Researcher: This site is mostly loops, where acidic side chains and exposed backbone lie beside small nonpolar patches. How can a nanobody satisfy polar groups that water already serves well? The target is N-(5'-phosphoribosyl)anthranilate isomerase from Flavobacteriales.

Target sequence: MVIKVCGLNDINNINQLMNLNLDLMGLIFYNKSPRFFDLNFLPKSTKKYVGVFVNESIEVIKNKVRKYNLEYVQLHGDESKDFCEEISAFCKVIKAFRIDENFKMSETEIYSNHCKYYLFDTLTKSYGGSGEKFNWDVLLNYNHKKEFILSGGISLESTKEIVNIKKKLPKLIGIDINSKFEIIPGLKNTEKIKKFIKSIK

Starting nanobody: QVQLVESGGGLVQAEGSLRLSCLVSGDIERIYYMGWYRQAPGKQREFVARIYVLGITRYADSVRGRFTISKDNSKKTLYLQMGSLQPEDTAVYYCRLLSGGLYWGQGTQVTVSS

A model of the two together, with the target as the first chain:
């Protein structure tokens, strides 16, 4: 199972996380987020960096991809399939969908050829990775081919529920964690993350 | 509404010391961290030091051991004590605040002569 830790903005967190059994390290480039990445440099890493953007211009995205050697661009706004296609010309794309109980999985179909993964964010109230978790039962309606990452309100207490729903969702390939693993926004609790990794892997 | 005002910059000889201050005013809901950044002529603005609301500090490698960040909550003031200054520390120093938004000060010039 892929483990992504998002909202990194502390150099000690980044250095510590490089030594853990996780796969993706998320950097938020949305300046209204309390987890906005503003260090202006990254250490060399064996992990892959994901840049997270919300309705940002291609020029800005391209500059961040080049500056930080991003492996993925996560599009977490209202970006069109054509925008995803343009980004995919120079970087792997994760298209995020903010979902609720009424979300129609058919809305994802037009993105399928323009991204590497979907990300389903179960927090629907705001951009920036804050908010509330809802019931994951809407995910049981997912019958499409694209592999996806589950995000939104995931905590250490979610472990059993993740293991159980993974058995029912063969296209669920990863988990994205953020706010429930922080000391304060942008400063991760690495002991909690270590515990979560151990409980999932 | 939120205002950051830096002071304490100036001209100093190499190996000298300066103390920068940043006065925070306005209606601030919640502070996550405060910090100092700097921009030398012809270079990009770079991180110098940060102090989180819980008192945890972080430093850029280039200043570790020479600079000390601190805050006085009662005076709403952020400090940067700069010691063992070198010509390469010459820059405009900016105060930064993260709360409900991202805020910058106007900057204060530090010039280190050889």
């Amino acid at each position: 199972m892929v483990i992504k830790v998002c909202g990194l903005n502390d150099i000690n967190n980044i250095n510590q996380l490089m030594n853990l059994n996780l796969d993706l390290m998320g950097l938020i480039f949305y300046n209204k987020s309390p987890r906005f990445f503003d260090l202006n440099f990254l250490p060399k890493s064996t992990k892959k960096y994901v840049g997270v953007f919300v309705n940002e211009s291609i020029e800005v995205i391209k500059n961040k991809v080049r500056k930080y050697n991003l492996e993925y661009v996560q599009l977490h706004g209202d970006e069109s399939k054509d925008f995803c296609e343009e980004i995919s010309a120079f970087c792997k794309v994760i298209k995020a969908f903010r979902i609720d109980e009424n979300f129609k999985m058919s809305e994802t179909e037009i993105y399928s050829n323009h991204c590497k993964y979907y990300l389903f964010d179960t927090l629907t109230k705001s951009y920036g990775g804050s908010g509330e978790k809802f019931n994951w039962d809407v995910l049981l309606n997912y019958n499409h081919k694209k592999e996806f990452i589950l995000s939104g309100g995931i905590s250490l207490e979610s472990t059993k529920e993740i293991v159980n729903i993974k058995k029912k969702l063969p296209k669920l390939i990863g988990i994205d964690i953020n706010s429930k693993f922080e000391i304060i926004p942008g400063l991760k609790n690495t002991e909690k993350i270590k515990k979560f990794i151990k409980s999932i892997k | 509404q939120v205002q950051l005002v830096e002071s304490g910059g100036g001209l100093v000889q190499a190996e000298g010391s300066l103390r920068l201050s940043c006065l925070v005013s306005g209606d601030i809901e919640r502070i996550y961290y405060m910090g100092w950044y700097r921009q030398a002529p012809g270079k990009q603005r770079e991180f110098v030091a940060r102090i989180y609301v819980l008192g945890i500090t972080r430093y850029a490698d280039s200043v570790r051991g020479r600079f000390t960040i601190s805050k006085d909550n009662s005076k709403k003031t952020l400090y940067l004590q700069m010691g063992s200054l070198q010509p390469e520390d010459t820059a405009v120093y900016y105060c930064r605040l993260l709360s409900g938004g991202l805020y910058w000060g106007q900057g204060t010039q530090v010039t280190v002569s050889s």

Modeller: The structures are computed rather than measured, as is every verdict on whether binding strengthens, weakens or holds. Numbering runs sequentially along each chain, without an antibody scheme. Each round is compared with the reference, the best design so far.

Researcher: What does Y32W+Y33E+Y52R do to the nanobody's CDR1 and CDR2?

Modeller: It is predicted to be severely damaging, leaving no reliable pose. Originally Y32 rests on target P185, Y33 hydrogen-bonds to target D38, and Y52 bonds to target D10 while covering I184 and L187. Glutamate could repel D38, but the substitutions cannot be judged separately.

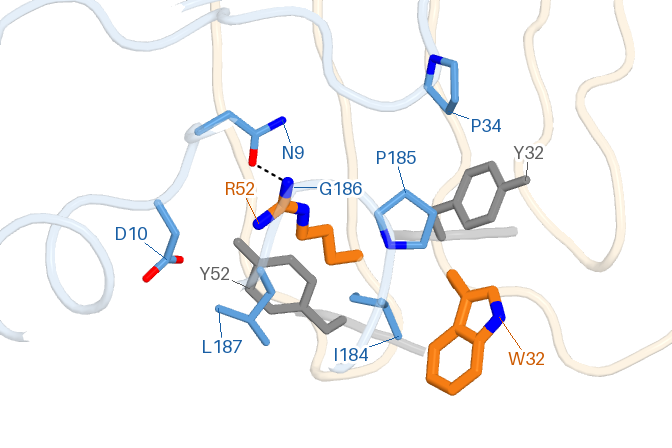
Y52R and Y32W near target D10, I184 and P185, with old side chains gray, new ones orange and target residues blue. Throughout, dashed lines are the polar contacts of just the one model drawn; the text goes by what most predictions agree on, which may be fewer bonds.

Researcher: And L102->Y, in CDR3?

Modeller: That is predicted to be tolerated. Tyrosine keeps leucine's contact with target N31 and F36 and adds a hydrogen bond to the F36 backbone, perhaps only replacing one made by water. The reference keeps leucine.

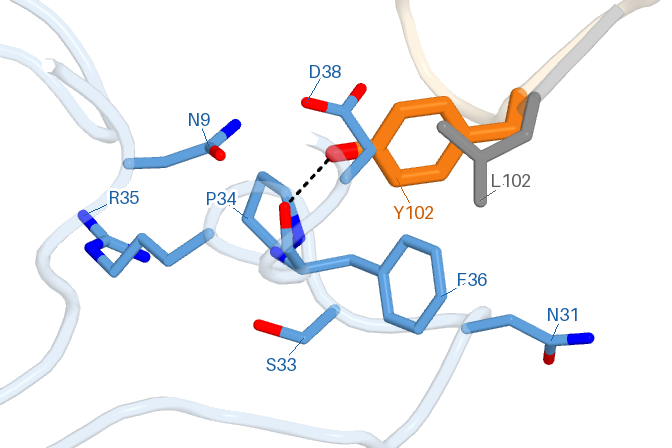
L102->Y beside target N31 and F36.

Researcher: What about V53->I in CDR2?

Modeller: The prediction is essentially no change, so valine stays. It lies against target I184, which isoleucine only grazes, suggesting that this contact matters little.

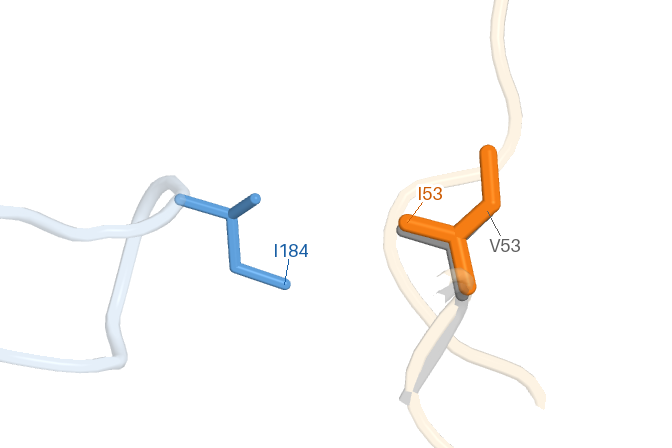
V53->I beside target I184.

Researcher: How does Y33A+R96W+L102F fare?

Modeller: Heavy damage is predicted, with no dependable pose. It removes both Y33's hydrogen bond and the salt bridge from CDR3's R96 to target D38. Depriving that carboxylate of partners is a plausible cause, though the bulky new rings may contribute.

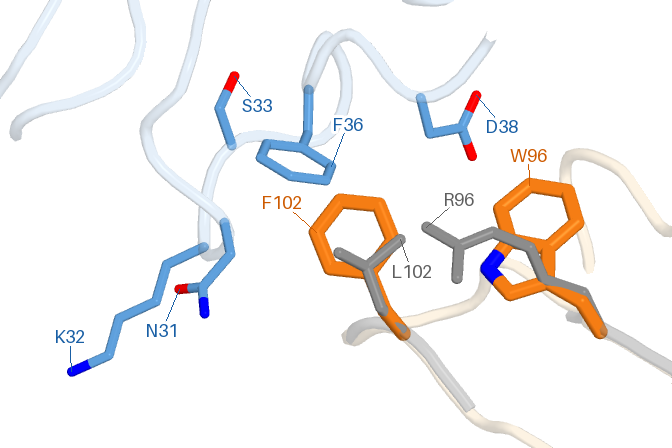
L102F and R96W laid onto the earlier design's pose, near target N31, F36 and D38.

Researcher: What happens with Y33->R alone?

Modeller: It is predicted to be tolerated. Tyrosine's hydrogen bond to target D38 becomes a salt bridge, and arginine also bonds to the backbone of P34 and F36. The extra contacts bring no clear gain, possibly because burying a charge is costly. The reference is unchanged.

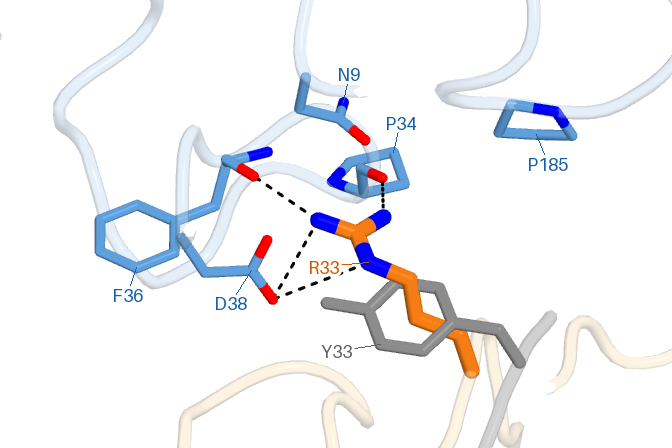
Y33->R with target P34, F36 and D38.

Researcher: And R30E+Y52R+V53T, across CDR1 and CDR2?

Modeller: This set is predicted to be very damaging, and no convincing complex forms. Binder R30 has no lasting contact to lose, whereas Y52 and V53 cover target I184. Y52->R also appears in the first round, which makes the lost ring a suspect, but it is never isolated.

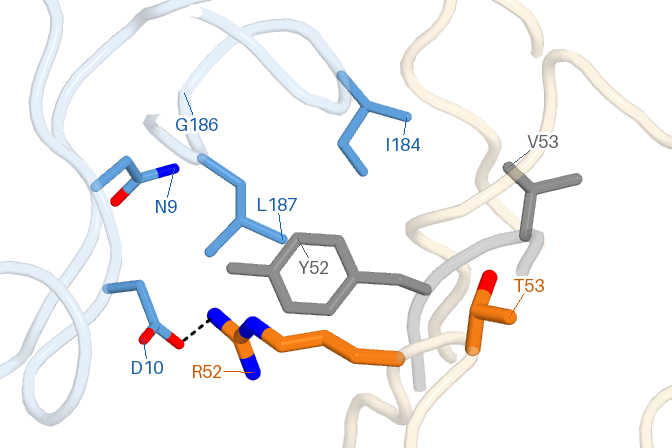
Y52R and V53T near target D10, I184 and L187.

Researcher: What about R58->H, in CDR2?

Modeller: On its own it is predicted to be severely damaging, leaving the pose uncertain. Arginine lies against target D10 and N12 and forms a salt bridge with D10. Histidine is shorter and mostly neutral, so reach and charge probably both matter.

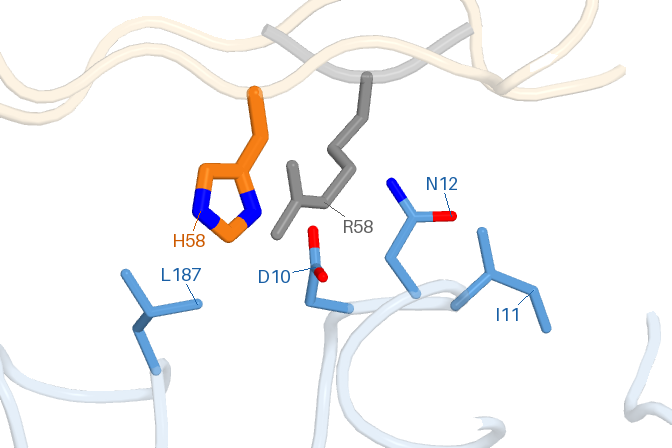
R58->H near target D10 and N12.

Researcher: What comes of E29D+Y33R+V53I?

Modeller: The combination is predicted to be tolerated, and is not carried forward. Binder position 29 in CDR1 stays clear of the target, R33 again engages target D38 and the nearby backbone, and I53 leaves I184. Gains elsewhere, such as binder L54 meeting I184, may offset losses such as Y32 leaving P185.

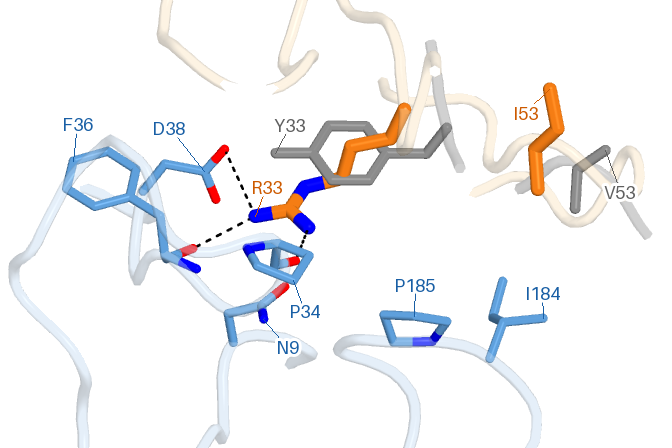
Y33R and V53I with target P34, F36, D38 and I184.

Researcher: And L98->W, in CDR3?

Modeller: It is predicted to be strongly advantageous, and becomes the reference. Leucine touches only target P34. Tryptophan spreads across K32, S33 and P34 and hydrogen-bonds to the backbone of N31 and S33, while binder L54 settles against I184. A broad ring with some polar character seems to suit this exposed loop.

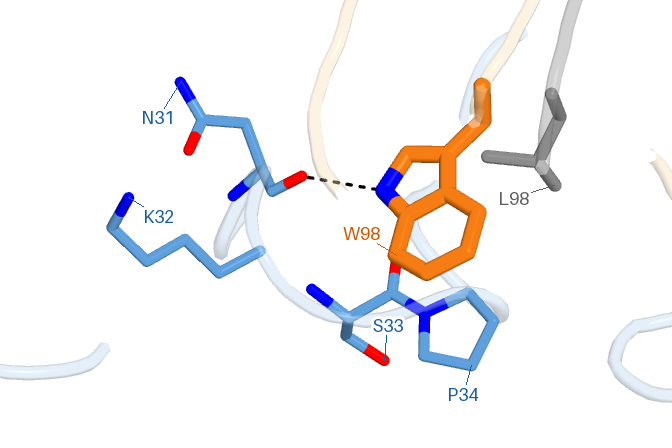
L98->W with target N31, K32, S33 and P34.

Researcher: How about Y33S+L54V+W98F, one in each CDR?

Modeller: A large loss is predicted for this damaging set. S33 no longer reaches target D38, V54 only brushes I184, and F98 gives up the backbone bonds and most of the loop contact. Each side chain is smaller, and any could contribute.

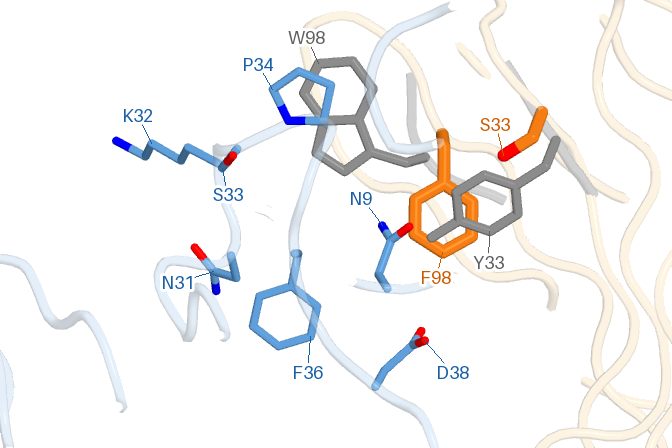
W98F and Y33S near target N31, S33, P34 and D38.

Researcher: What does Y32N+Y33R+R96Y give?

Modeller: It is predicted to be advantageous, and all three enter the reference. N32 trades tyrosine's packing for a hydrogen bond to the backbone of target P185. R33 forms a salt bridge with D38 and bonds to the P34 and F36 backbone, while Y96 hardly meets D38. The salt bridge thus moves from position 96 to 33. Relief of crowded positive charge might help, but no single substitution can claim the gain.

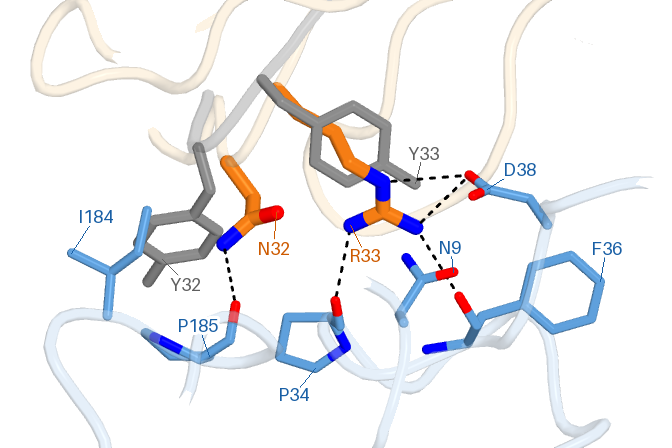
Y33R and Y32N with target P34, F36, D38 and P185.

Researcher: And E29S+Y52W?

Modeller: This pair is predicted to be advantageous, and joins the reference. W52 retains tyrosine's bond to target D10 and its cover of I184 and L187, and extends over N9, D10 and G186. Position 29 makes no stable contact either way, so the larger ring is the likelier cause, although removing a negative charge could also help.

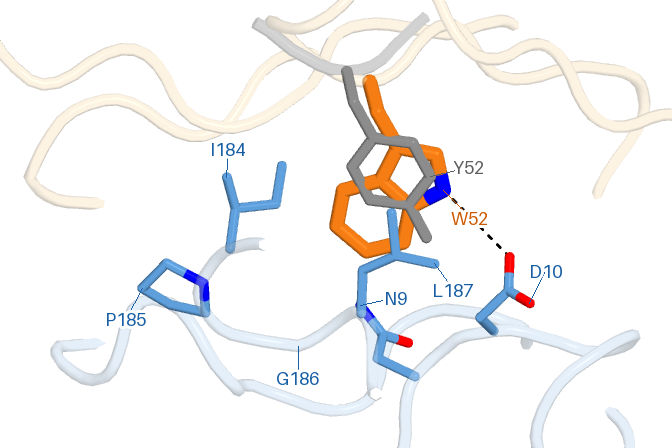
Y52->W among target N9, D10, I184, G186 and L187.

Researcher: What about R50E+L102H, in CDR2 and CDR3?

Modeller: The pair is predicted to be badly damaging, with no trustworthy pose. R50 bonds to the backbone of target N9 and pairs with D38, which glutamate would be expected to repel. Histidine also replaces leucine's nonpolar contact with F36, so the cause may be shared.

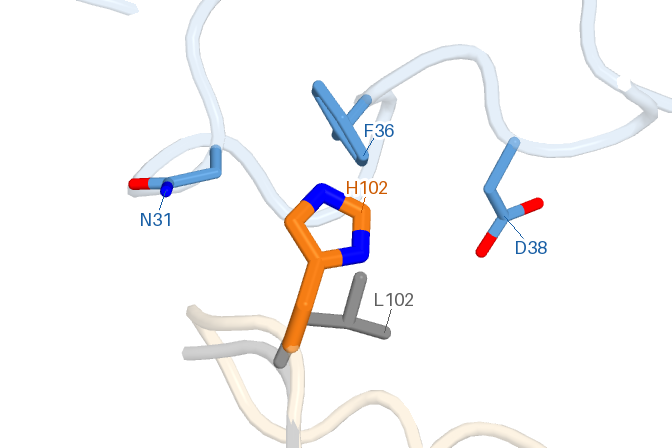
L102->H laid onto the earlier design's pose, near target N31, F36 and D38.

Researcher: What happens with R33->G?

Modeller: Severe damage is predicted, and the pose becomes unreliable. Glycine cannot supply arginine's salt bridge to target D38 or its bonds to P34 and F36, and may loosen CDR1. Since tyrosine serves about as well in an earlier reference, the need seems to be for a long hydrogen-bond donor.

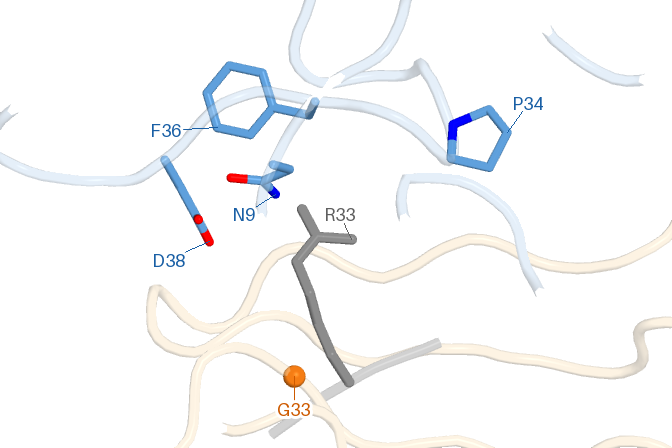
R33->G near target P34, F36 and D38.

Researcher: And W98->H?

Modeller: It is predicted to be damaging. Histidine preserves the backbone bonds to target N31 and S33 and the contact with P34, but stops covering K32 and S33. Binder W52 also loses its bond to D10. Tryptophan's breadth apparently matters beyond its hydrogen bonding.

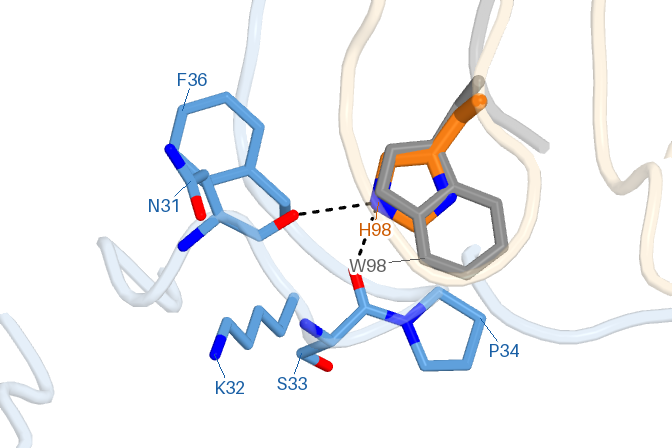
W98->H with target N31, K32, S33 and P34.

Researcher: How does W52Y+W98Y compare?

Modeller: It too is predicted to be damaging, so both tryptophans stay. Y52 still bonds to target D10 but uncovers N9 and G186. Y98 bonds to the K32 and S33 backbone but no longer lies across K32. Both rings cover less, and their shares of the loss are unresolved.

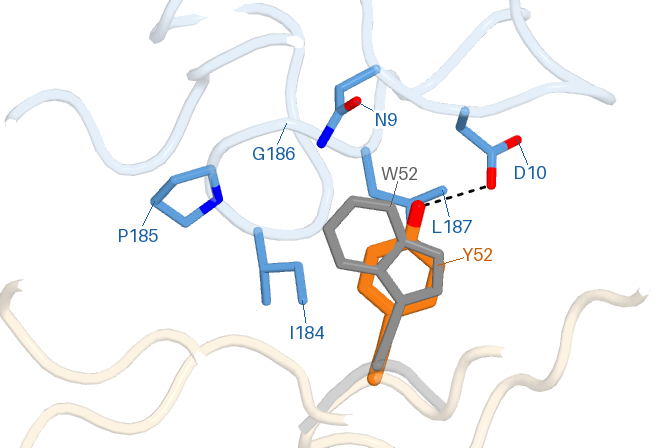
W52->Y with target N9, D10, I184, G186 and L187.

Researcher: What about R50->L?

Modeller: That is predicted to be highly damaging, and no credible pose remains. Leucine can neither bond to the target N9 backbone nor pair with D38. With glutamate also appearing in a heavy loss, a positive donor here looks important.

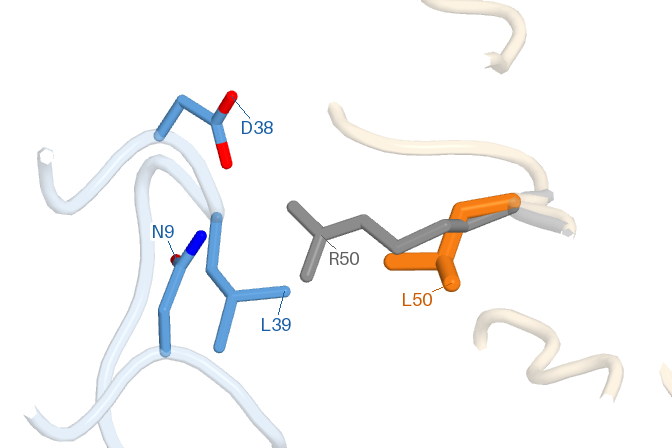
R50->L laid onto the earlier design's pose, near target N9, D38 and L39.

Researcher: And L54S+G100N, in CDR2 and CDR3?

Modeller: Together they are predicted to be very damaging. Serine keeps little of leucine's contact with target I184, and N100 loses glycine's faint touch on K32. Binder W52 also loses its D10 bond and its contact with N9 and G186. Lost nonpolar support or a distorted CDR3 turn could each explain this.

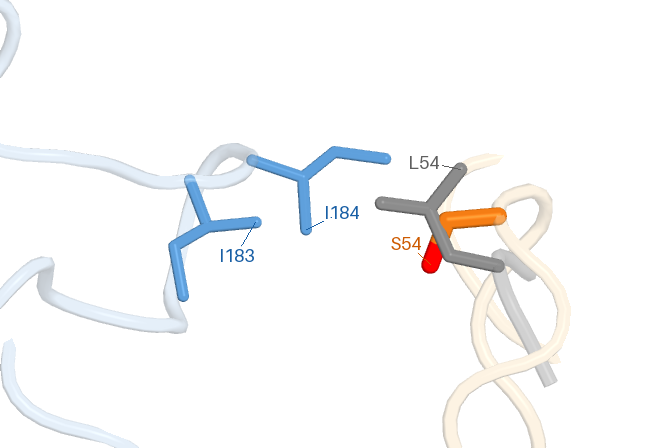
L54->S beside target I183 and I184.

Researcher: Which design is best overall?

Modeller: The reference carrying E29S+Y32N+Y33R+Y52W+R96Y+L98W. It has a confidently modelled interface and is predicted to bind far better than the start.

Its sequence: QVQLVESGGGLVQAEGSLRLSCLVSGDISRINRMGWYRQAPGKQREFVARIWVLGITRYADSVRGRFTISKDNSKKTLYLQMGSLQPEDTAVYYCYLWSGGLYWGQGTQVTVSS

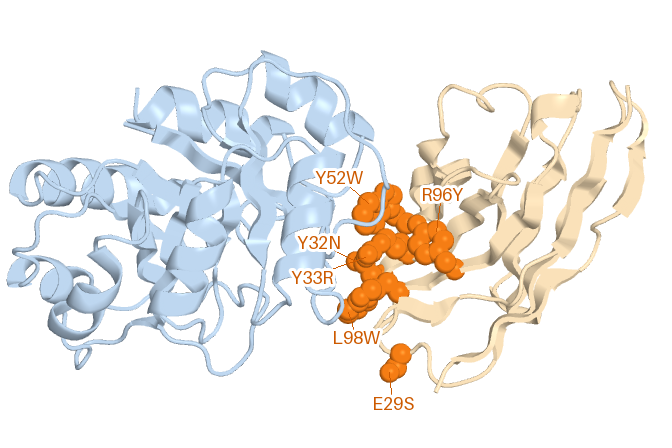
The final complex, with the target pale blue, the binder pale orange and side chains that differ from the start as orange spheres.

Researcher: What does this target want from a binder?

Modeller: The predictions favor long positive side chains facing its aspartates: binder R58 at D10, and R50 at D38, joined by a long donor such as arginine at 33. They favor broad rings that also hydrogen-bond, with W98 along the target's N31 to P34 loop and W52 between D10 and L187. Binder L54 and L102 provide nonpolar contact with I184 and F36, N32 meets the P185 backbone, and framework Y37, R45 and F47 line target D38 to F41. Positions 53 and 102 accept some variation. The predictions argue against shortening or neutralizing the arginines at 50 and 58, stripping position 33, shrinking the tryptophans and, less certainly, placing acids opposite D38.